Redesigning a minibinder against Endonuclease III, one swap at a time

The target is Endonuclease III from Pseudomonadota, and the sequence used may be one domain of it: MLEQHNGEVPEDRAALEALPGVGRKTANVVLNTAFGWPTIAVDTHIFRVCNRTQFAPGKNVEQVEEKLLKVVPAEFKVDCHHWLILHGRYTCIARKPRCGSCIIEDLCEYKEKVDI
The starting binder, which serves as the first parent sequence: QPRPRFRFRAEARRQFRAHPEAGLRVLFAIALLRRGRRFSRRQPRRILRLLGRLFSPETRRRSGLAAFAEAIRRQ

The predicted pose of the binder on its target:
């Protein structure tokens, strides 16, 4: 099971997921428990914002979280979660995004921007 | 794939809690840098102007924003 790593737990998500019976959730638990890695929970607001803006695009919440963890500095991971949820709730709304007042509009790669 | 190295200190978190619009813009700029995306001419200038307006040079050094600003300046 840990033969490729000399019986040591690898501090790498891809290496952990390569182990038999270890999925993403288990790998995240191991990284958090053994190495103190933070995670960034991805809800529907974060998923929409990350995919519209191309900040951390992914086909599912797990892919989006993986990309968020690669780009967000550790000290801002909690704040990032909160900021992205509020942005999706009040600015980058599912029905009609408020791109005219979007504070990151100039950094956003969304193809269907409105009111700009 | 090498990532830009930015060590942000506790001071940066305090500053971004006071100015969340700066925090979100900085995070998006970091993502663009780490993906190797080319910035438009206006984007680096707007980011640097925001940081200069909100944070003194010493605050930028103490928070780690100075290294980030230098990376943006090279764009």
């Amino acid at each position: 099971m840990l033969e490729q790593h000399n019986g040591e737990v690898p501090e790498d998500r891809a290496a952990l997921e390569a182990l038999p019976g270890v999925g993403r959730k288990t790998a995240n638990v191991v990284l958090n428990t053994a190495f103190g890695w933070p995670t960034i929970a991805v809800d529907t607001h974060i998923f929409r914002v990350c995919n519209r803006t191309q900040f951390a695009p992914g086909k599912n919440v797990e892919q989006v979280e993986e990309k968020l963890l690669k780009v967000v500095p550790a000290e801002f991971k909690v704040d990032c979660h909160h900021w992205l949820i509020l942005h999706g709730r009040y600015t980058c709304i599912a029905r009609k995004p408020r791109c005219g007042s979007c504070i990151i509009e100039d950094l956003c790669e969304y193809k269907e921007k409105v009111d700009i | 794939q090498p990532r830009p190295r930015f060590r942000f200190r506790a001071e940066a978190r305090r500053q971004f809690r006071a100015h969340p619009e700066a925090g979100l813009r900085v995070l998006f700029a970091i993502a663009l840098l780490r993906r190797g995306r080319r910035f438009s001419r206006r984007q680096p200038r707007r980011i640097l102007r925001l940081l200069g307006r909100l944070f003194s040079p010493e605050t930028r050094r103490r928070s780690g924003l100075a290294a980030f600003a230098e990376a943006i300046r090279r764009q």
Every structure and every outcome below is computed by a model; none has been measured.

The first design carries F28I/Q43K. In the parent sequence, Phe28 sits on helix 2 of the binder and lies against the target's Thr53, Phe55, Leu84, Ile104 and Leu107. Gln43, on helix 3, hydrogen-bonds to the backbone of the target's Asp106 and rests on its Leu107. Predicted binding is far weaker with the two swaps together, so the parent sequence stays as it was. Ile28 still reaches Phe55, Ile104 and Leu107 but loses Thr53 and Leu84, while Lys43 holds no lasting contact with the target. A likely reason is that isoleucine, smaller than phenylalanine and not aromatic, fills less of this greasy site, though the pair cannot be separated.

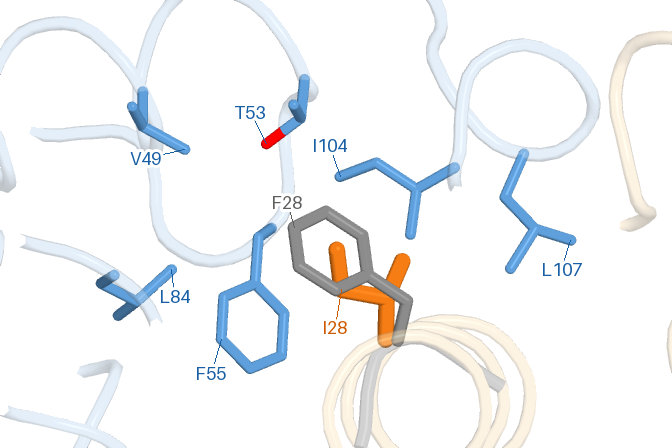
Close-up of F28I, with the old side chain in gray, the new one in orange and the target's Val49, Thr53, Phe55, Leu84, Ile104 and Leu107 in blue. Dashes in these pictures mark polar contacts in a single prediction; only those that persist from model to model count as bonds in the text.

The next design combines A31G/R37M. Ala31, on helix 2, touches the target's Phe55 and Val71. Arg37, in the loop after that helix, forms a salt bridge with the target's Glu109. This pair is computed to be unfavorable, and the parent sequence is kept. Gly31 only grazes Phe55 and Val71, and Met37 makes no stable contact. Elsewhere, the binder's Gln43 and Arg46 lose their modelled links to the target's Asp106. Methionine has no charge to offer Glu109, which probably contributes, but the glycine may matter as well.

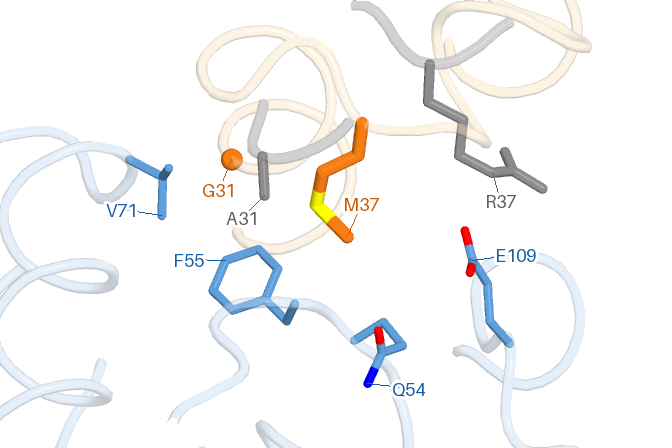
Close-up of A31G/R37M, with the target's Gln54, Phe55, Val71 and Glu109.

Now a single swap, E21R. Glu21 is on helix 2 of the binder, where it leans on the target's Ile103. Predicted binding is stronger, and E21R is carried into the new parent sequence. Arg21 keeps the same contact with Ile103. Around it, the binder's Arg13 now touches the target's Glu75, Arg17 touches Asp79 and Pro20 touches Trp83, while Arg46 no longer rests on Asp106. The contacts at position 21 do not explain the gain. Swapping a negative charge for a positive one may suit a target face that presents several acidic residues.

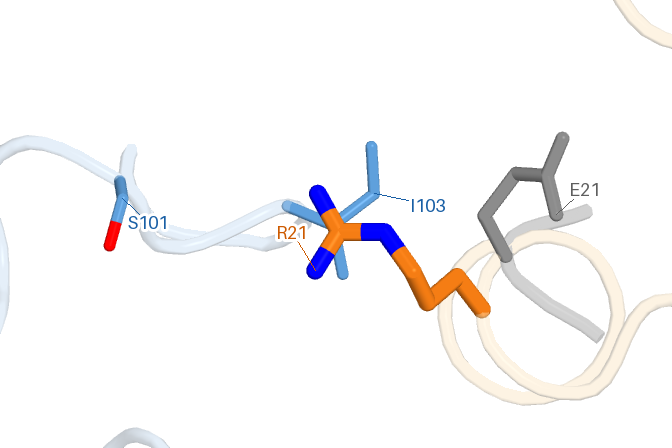
Close-up of E21R, with the target's Ser101 and Ile103.

From that parent sequence comes R7N/R35T/Q43D. Arg7, in the loop before helix 1, only brushes the target's Glu75. Arg35, on helix 2, hydrogen-bonds to the backbone of the target's Gln54 and Phe55. Gln43 hydrogen-bonds to the backbone of Asp106 and lies against Asp106 and Leu107. Predicted binding is far weaker, and none of the three swaps is kept. The model does not settle on a placement for this design, so its new contacts cannot be read. One plausible factor is charge: Asp43 would put a negative side chain near the target's own Asp106. The blame cannot be divided among the three.

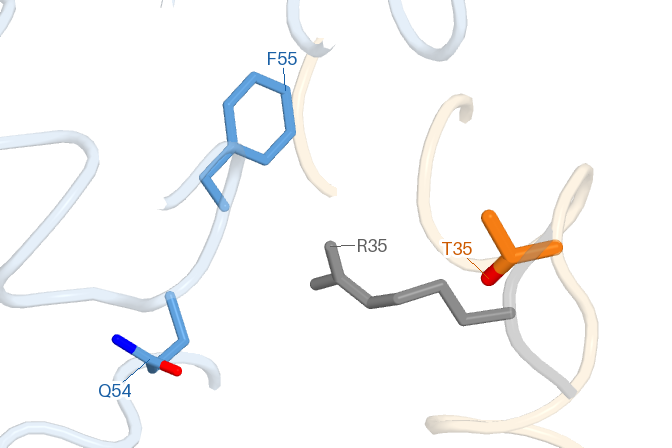
Close-up of R35T, with the target's Gln54 and Phe55.

The following design is R13H/P20R/F28Y. Arg13, on helix 1, touches the target's Glu75 and Phe76; Pro20, on helix 2, touches Trp83; Phe28 lies against Thr53, Phe55, Ile104 and Leu107. Together the swaps are computed to be strongly unfavorable, and the parent sequence does not change. Yet the local picture looks respectable. His13 keeps both of its neighbors, Arg20 adds the target's Leu86, and Tyr28 gains a hydrogen bond to Thr53 and contact with Leu84, though it gives up Leu107. Meanwhile the binder's Phe8 loses its backbone hydrogen bond to the target's Glu75. The added polarity of Tyr28 may cost more in a mostly nonpolar site than its hydrogen bond returns, but with three swaps this is only a possibility.

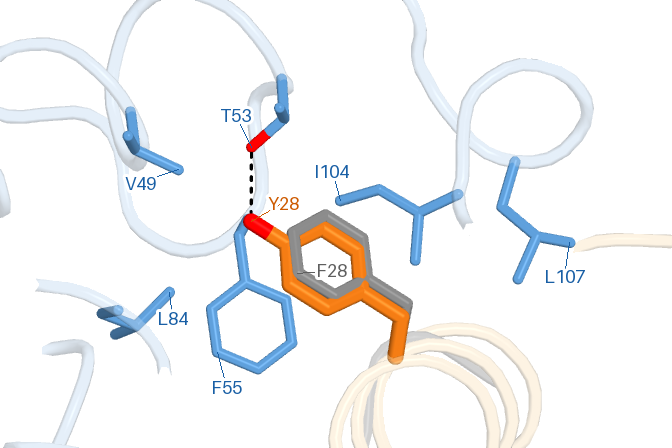
Close-up of F28Y, with the target's Val49, Thr53, Phe55, Leu84, Ile104 and Leu107.

R25W is tried alone. Arg25, on helix 2, does several jobs at once: it hydrogen-bonds to the backbone of the target's Ile103, rests on Ile103 and Leu107, and forms a salt bridge with Asp106. Predicted binding is weaker, and Arg25 remains in the parent sequence. Trp25 covers Ile103, Ile104 and Leu107, so nonpolar contact is plentiful, but both the hydrogen bond and the salt bridge are gone. The likely lesson is that tryptophan's bulk does not replace a positive charge facing Asp106.

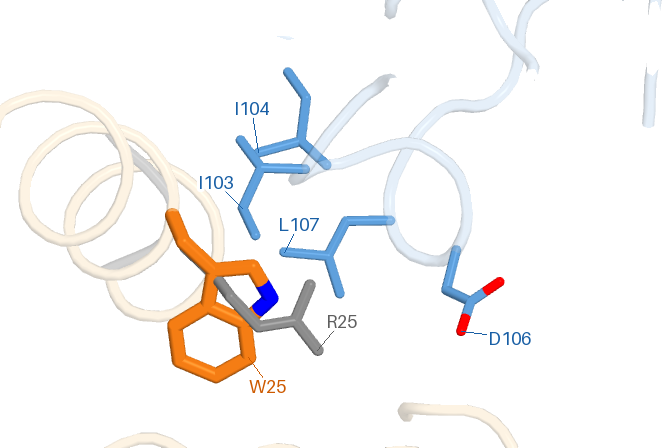
Close-up of R25W, with the target's Ile103, Ile104, Asp106 and Leu107.

Another triple follows, R7V/I30V/R37Q. Arg7 grazes the target's Glu75, Ile30 on helix 2 rests on Pro73, and Arg37 pairs with Glu109 in a salt bridge. Predicted binding falls sharply, and the parent sequence is retained. Val7 and Gln37 have no lasting contact with the target, and Val30 scarcely reaches Pro73. Gln37 is polar but uncharged, so it cannot restore the salt bridge; that probably hurts, though the share owed to each swap is unknown.

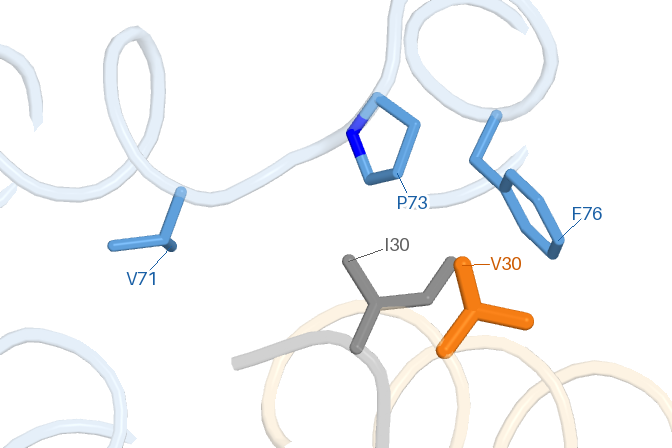
Close-up of I30V, with the target's Val71, Pro73 and Phe76.

L27D changes one residue in the middle of helix 2. Leu27 lies against the target's Phe76, Cys80 and Trp83. The swap is computed to be strongly unfavorable, and Leu27 stays. The model finds no dependable placement for this design, so there are no new contacts to describe. The probable cause is simple: aspartate would bring a negative charge into a largely nonpolar pocket.

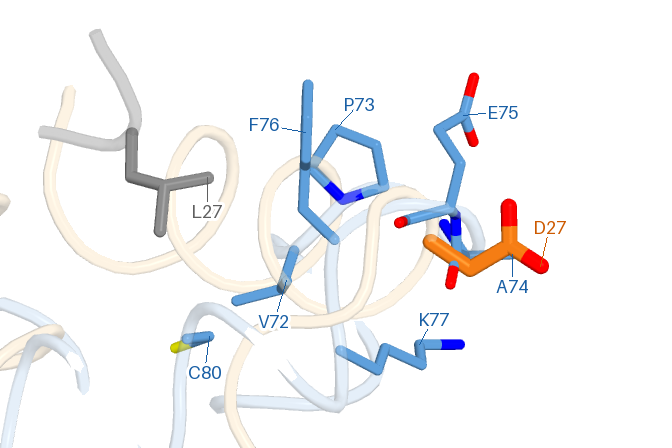
Close-up of L27D, the variant laid onto the earlier design's pose, with the target's Val72, Pro73, Ala74, Glu75, Phe76, Lys77 and Cys80.

I30L returns to position 30, this time alone. Ile30 touches the target's Pro73. Predicted binding is weaker, so isoleucine is kept. Leu30 still touches Pro73, and the binder's Leu27, Phe28 and Arg46 each gain a contact, while Pro20 loses Trp83. These contacts do not account for the result. Leucine is as greasy as isoleucine and about the same size, so the difference may lie in its shape.

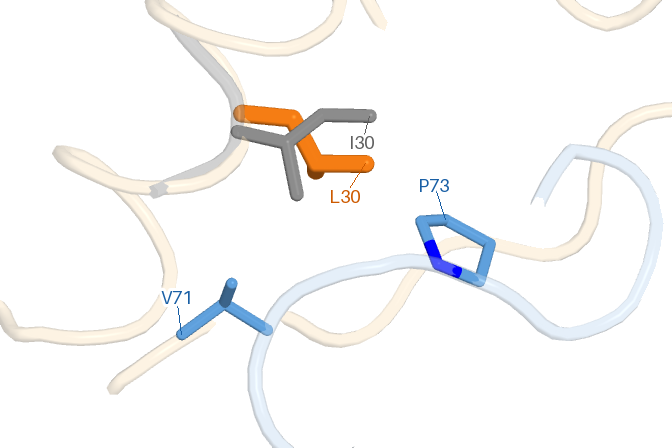
Close-up of I30L, with the target's Val71 and Pro73.

Next comes R9S/L27M/A31V. Arg9, in the loop before helix 1, has no stable contact with the target. Leu27 lies against Phe76, Cys80 and Trp83, and Ala31 touches Phe55. Predicted binding is stronger, and all three swaps enter the new parent sequence. Met27 now reaches Phe55, Val72, Phe76, Cys80, Trp83 and Leu84, and Val31 touches both Phe55 and Val71. Ser9 remains free of the target. There are losses too, including the backbone hydrogen bond from the binder's Phe8 to Glu75. The longer, flexible methionine and the larger valine plausibly fill the nonpolar surface better, but no single swap can claim the gain.

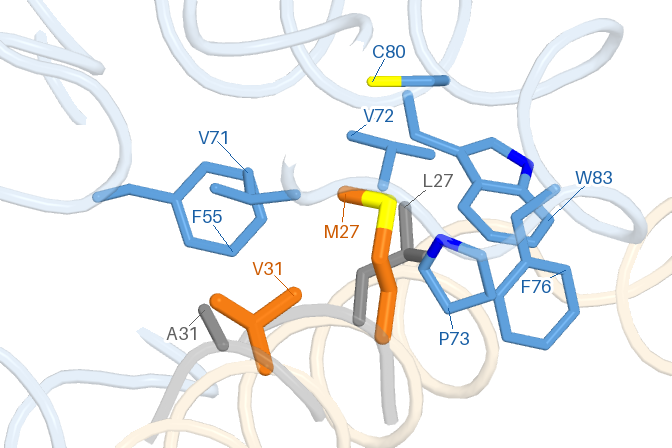
Close-up of L27M/A31V, with the target's Phe55, Val71, Val72, Pro73, Phe76, Cys80 and Trp83.

V26L/M27L/R34P works on the same helix. In the current parent sequence Val26 touches the target's Phe76, Met27 has the six neighbors just listed, and Arg34 rests on Pro73. Predicted binding is far weaker, and the parent sequence stands. Leu27 keeps Phe55, Phe76, Cys80 and Trp83 but loses Val72 and Leu84. Leu26 and Pro34 hold no lasting contact. Proline is a poor fit within a helix, so R34P may do much of the damage, although this design does not isolate it.

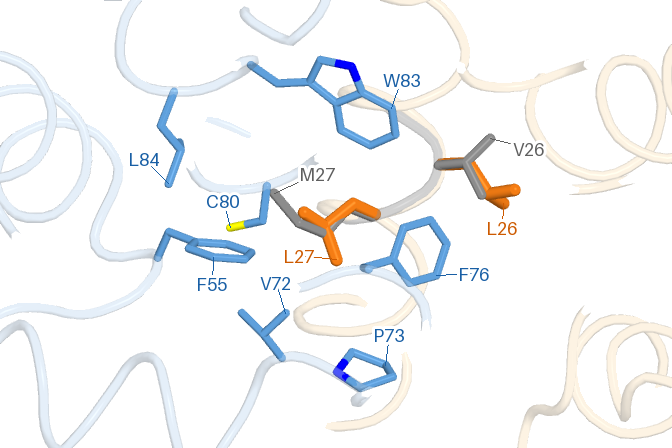
Close-up of V26L/M27L, with the target's Phe55, Val72, Pro73, Phe76, Cys80, Trp83 and Leu84.

A29E is a single swap. Ala29, on helix 2, just grazes the target's Leu107. Predicted binding is far weaker, and alanine is retained. Glu29 actually makes fuller contact with Leu107, but the binder's Gln43 loses both its hydrogen bond to the backbone of Asp106 and its contact with Leu107. A charged side chain against nonpolar leucine is a probable source of trouble: more contact is not always better contact.

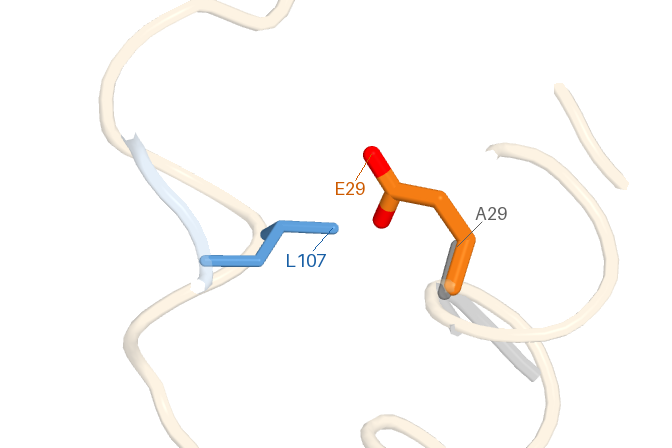
Close-up of A29E, with the target's Leu107.

R73L lies far from the action. Arg73, on helix 5 near the end of the binder, has no stable contact with the target. The swap is nevertheless computed to be unfavorable, and Arg73 stays. Leu73 touches nothing on the target either, and the only recorded change is that the binder's Arg34 no longer rests on Pro73. The contacts leave this result largely unexplained.

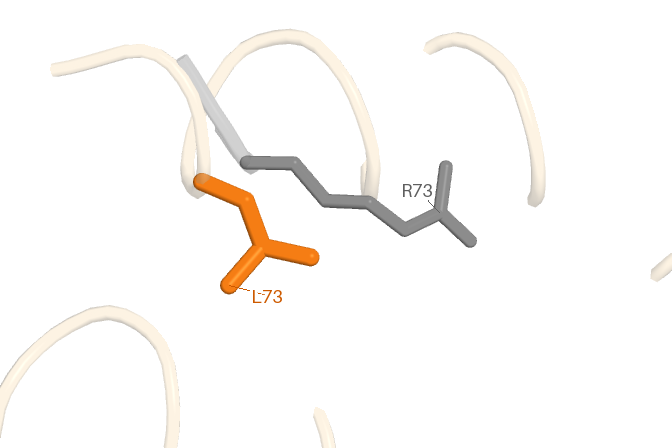
Close-up of R73L, where no target residue is close enough to be drawn.

P20L tests position 20 by itself. Pro20 now rests against the target's Trp83 and Leu86. Predicted binding is far weaker, and proline is kept. Leu20 holds on to Trp83 but loses Leu86; the binder's Phe8 also lets go of Glu75, and Met27 of Leu84. Since both residues are nonpolar, polarity is not the issue, and proline's rigidity may be what leucine lacks.

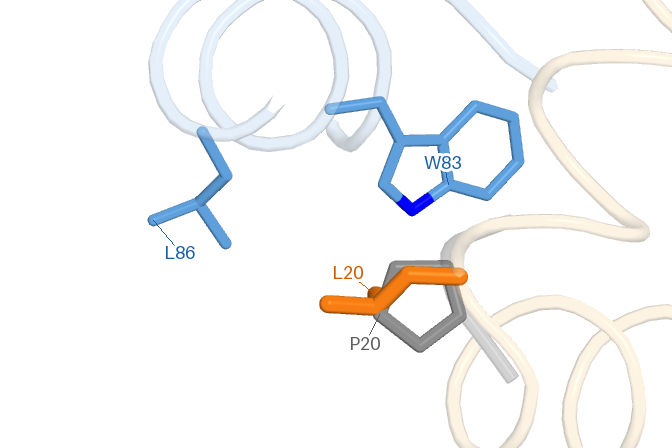
Close-up of P20L, with the target's Trp83 and Leu86.

R3L/P44K pairs two residues that do not touch the target: Arg3 in the loop near the start of the chain, and Pro44 on helix 3. Predicted binding is stronger, and both swaps join the new parent sequence. Neither Leu3 nor Lys44 gains a contact of its own. Elsewhere the binder's Phe6 reaches Glu75, Arg13 forms a salt bridge with Glu75, and Ile30 touches Phe76, while Pro20 loses Trp83. Any benefit is therefore indirect, and the contacts do not show how it arises or which swap supplies it.

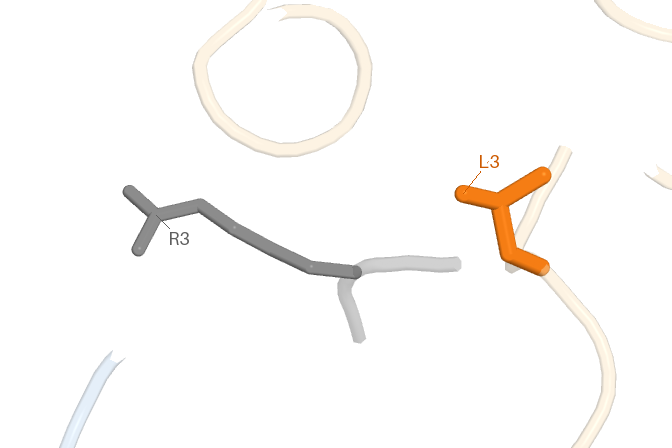
Close-up of R3L, the old binder laid onto the new pose, where no target residue is close enough to be drawn.

R13K asks whether one positive residue can stand in for another. Arg13, on helix 1, holds that salt bridge with the target's Glu75. Predicted binding is essentially unchanged, and the parent sequence keeps arginine. Lys13 only skims Glu75, and the binder's Phe6 loses its contact there. Lysine carries the same charge, which may be why so little is lost.

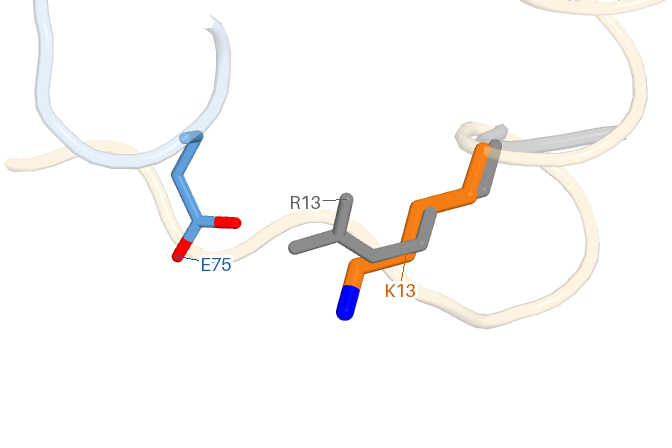
Close-up of R13K, with the target's Glu75.

F8Y/Q43H touches both edges of the interface. Phe8, in the loop before helix 1, lies against the target's Glu75 and Phe76. Gln43 hydrogen-bonds to the backbone of Asp106 and rests on Asp106 and Leu107. Predicted binding is weaker, and neither swap is kept. Tyr8 retains both neighbors. His43 hydrogen-bonds to Asp106 but no longer touches Leu107, and the binder's Arg13 loses its salt bridge with Glu75. The extra polarity of Tyr8 beside Phe76 may be unhelpful, but the two swaps cannot be told apart.

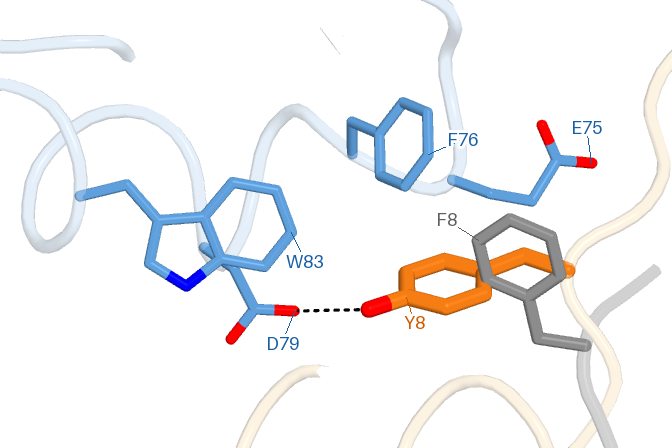
Close-up of F8Y, with the target's Glu75, Phe76, Asp79 and Trp83.

The overall best is therefore the parent sequence that carries R3L, R9S, E21R, L27M, A31V and P44K. Its predicted binding is far stronger than that of the starting binder, and the model places it with confidence: QPLPRFRFSAEARRQFRAHPRAGLRVMFAIVLLRRGRRFSRRQKRRILRLLGRLFSPETRRRSGLAAFAEAIRRQ

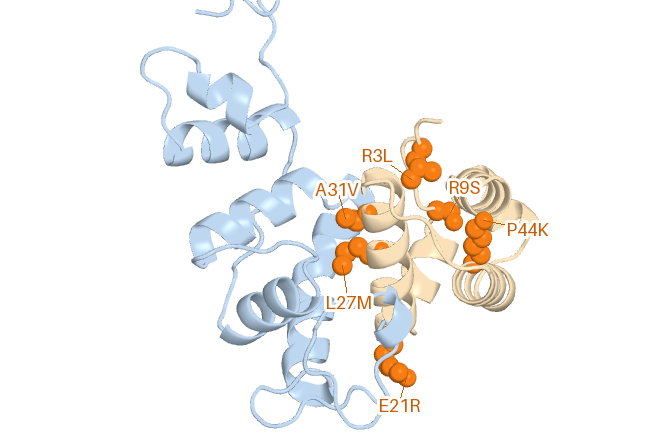
The whole final complex, target in pale blue and binder in pale orange, with the side chains that differ from the start shown as orange spheres.

What does this target want from a binder? The predictions favor a nonpolar ridge along helix 2, flanked by positive charge. Position 27 needs a greasy side chain: leucine serves, methionine arrives with a gain shared with other swaps, and aspartate is strongly disfavored. Position 28 appears to want phenylalanine, since isoleucine and tyrosine both appear in much weaker designs, though never alone. Valine at 31 looks better than glycine, again only from combined swaps. Isoleucine at 30 is preferred to leucine, and proline at 20 clearly to leucine. Small alanine at 29 is much preferred to glutamate.

Around that ridge, the target's Glu75, Asp79, Asp106 and Glu109 call for positive partners. Arg25 is the best supported, because tryptophan alone weakens the prediction. At 13, lysine does about as well as arginine. Arg37 faces Glu109, and both uncharged replacements appear in weaker designs, but always in company. Arg21 is favored over glutamate. Gln43 is worth keeping, as lysine, aspartate and histidine all appear in weaker combinations.

The predictions advise against acidic residues at 27 and 29, and against giving up Arg25's charge for bulk. They also urge caution away from the interface: Arg73 touches nothing, yet replacing it with leucine is predicted to cost binding.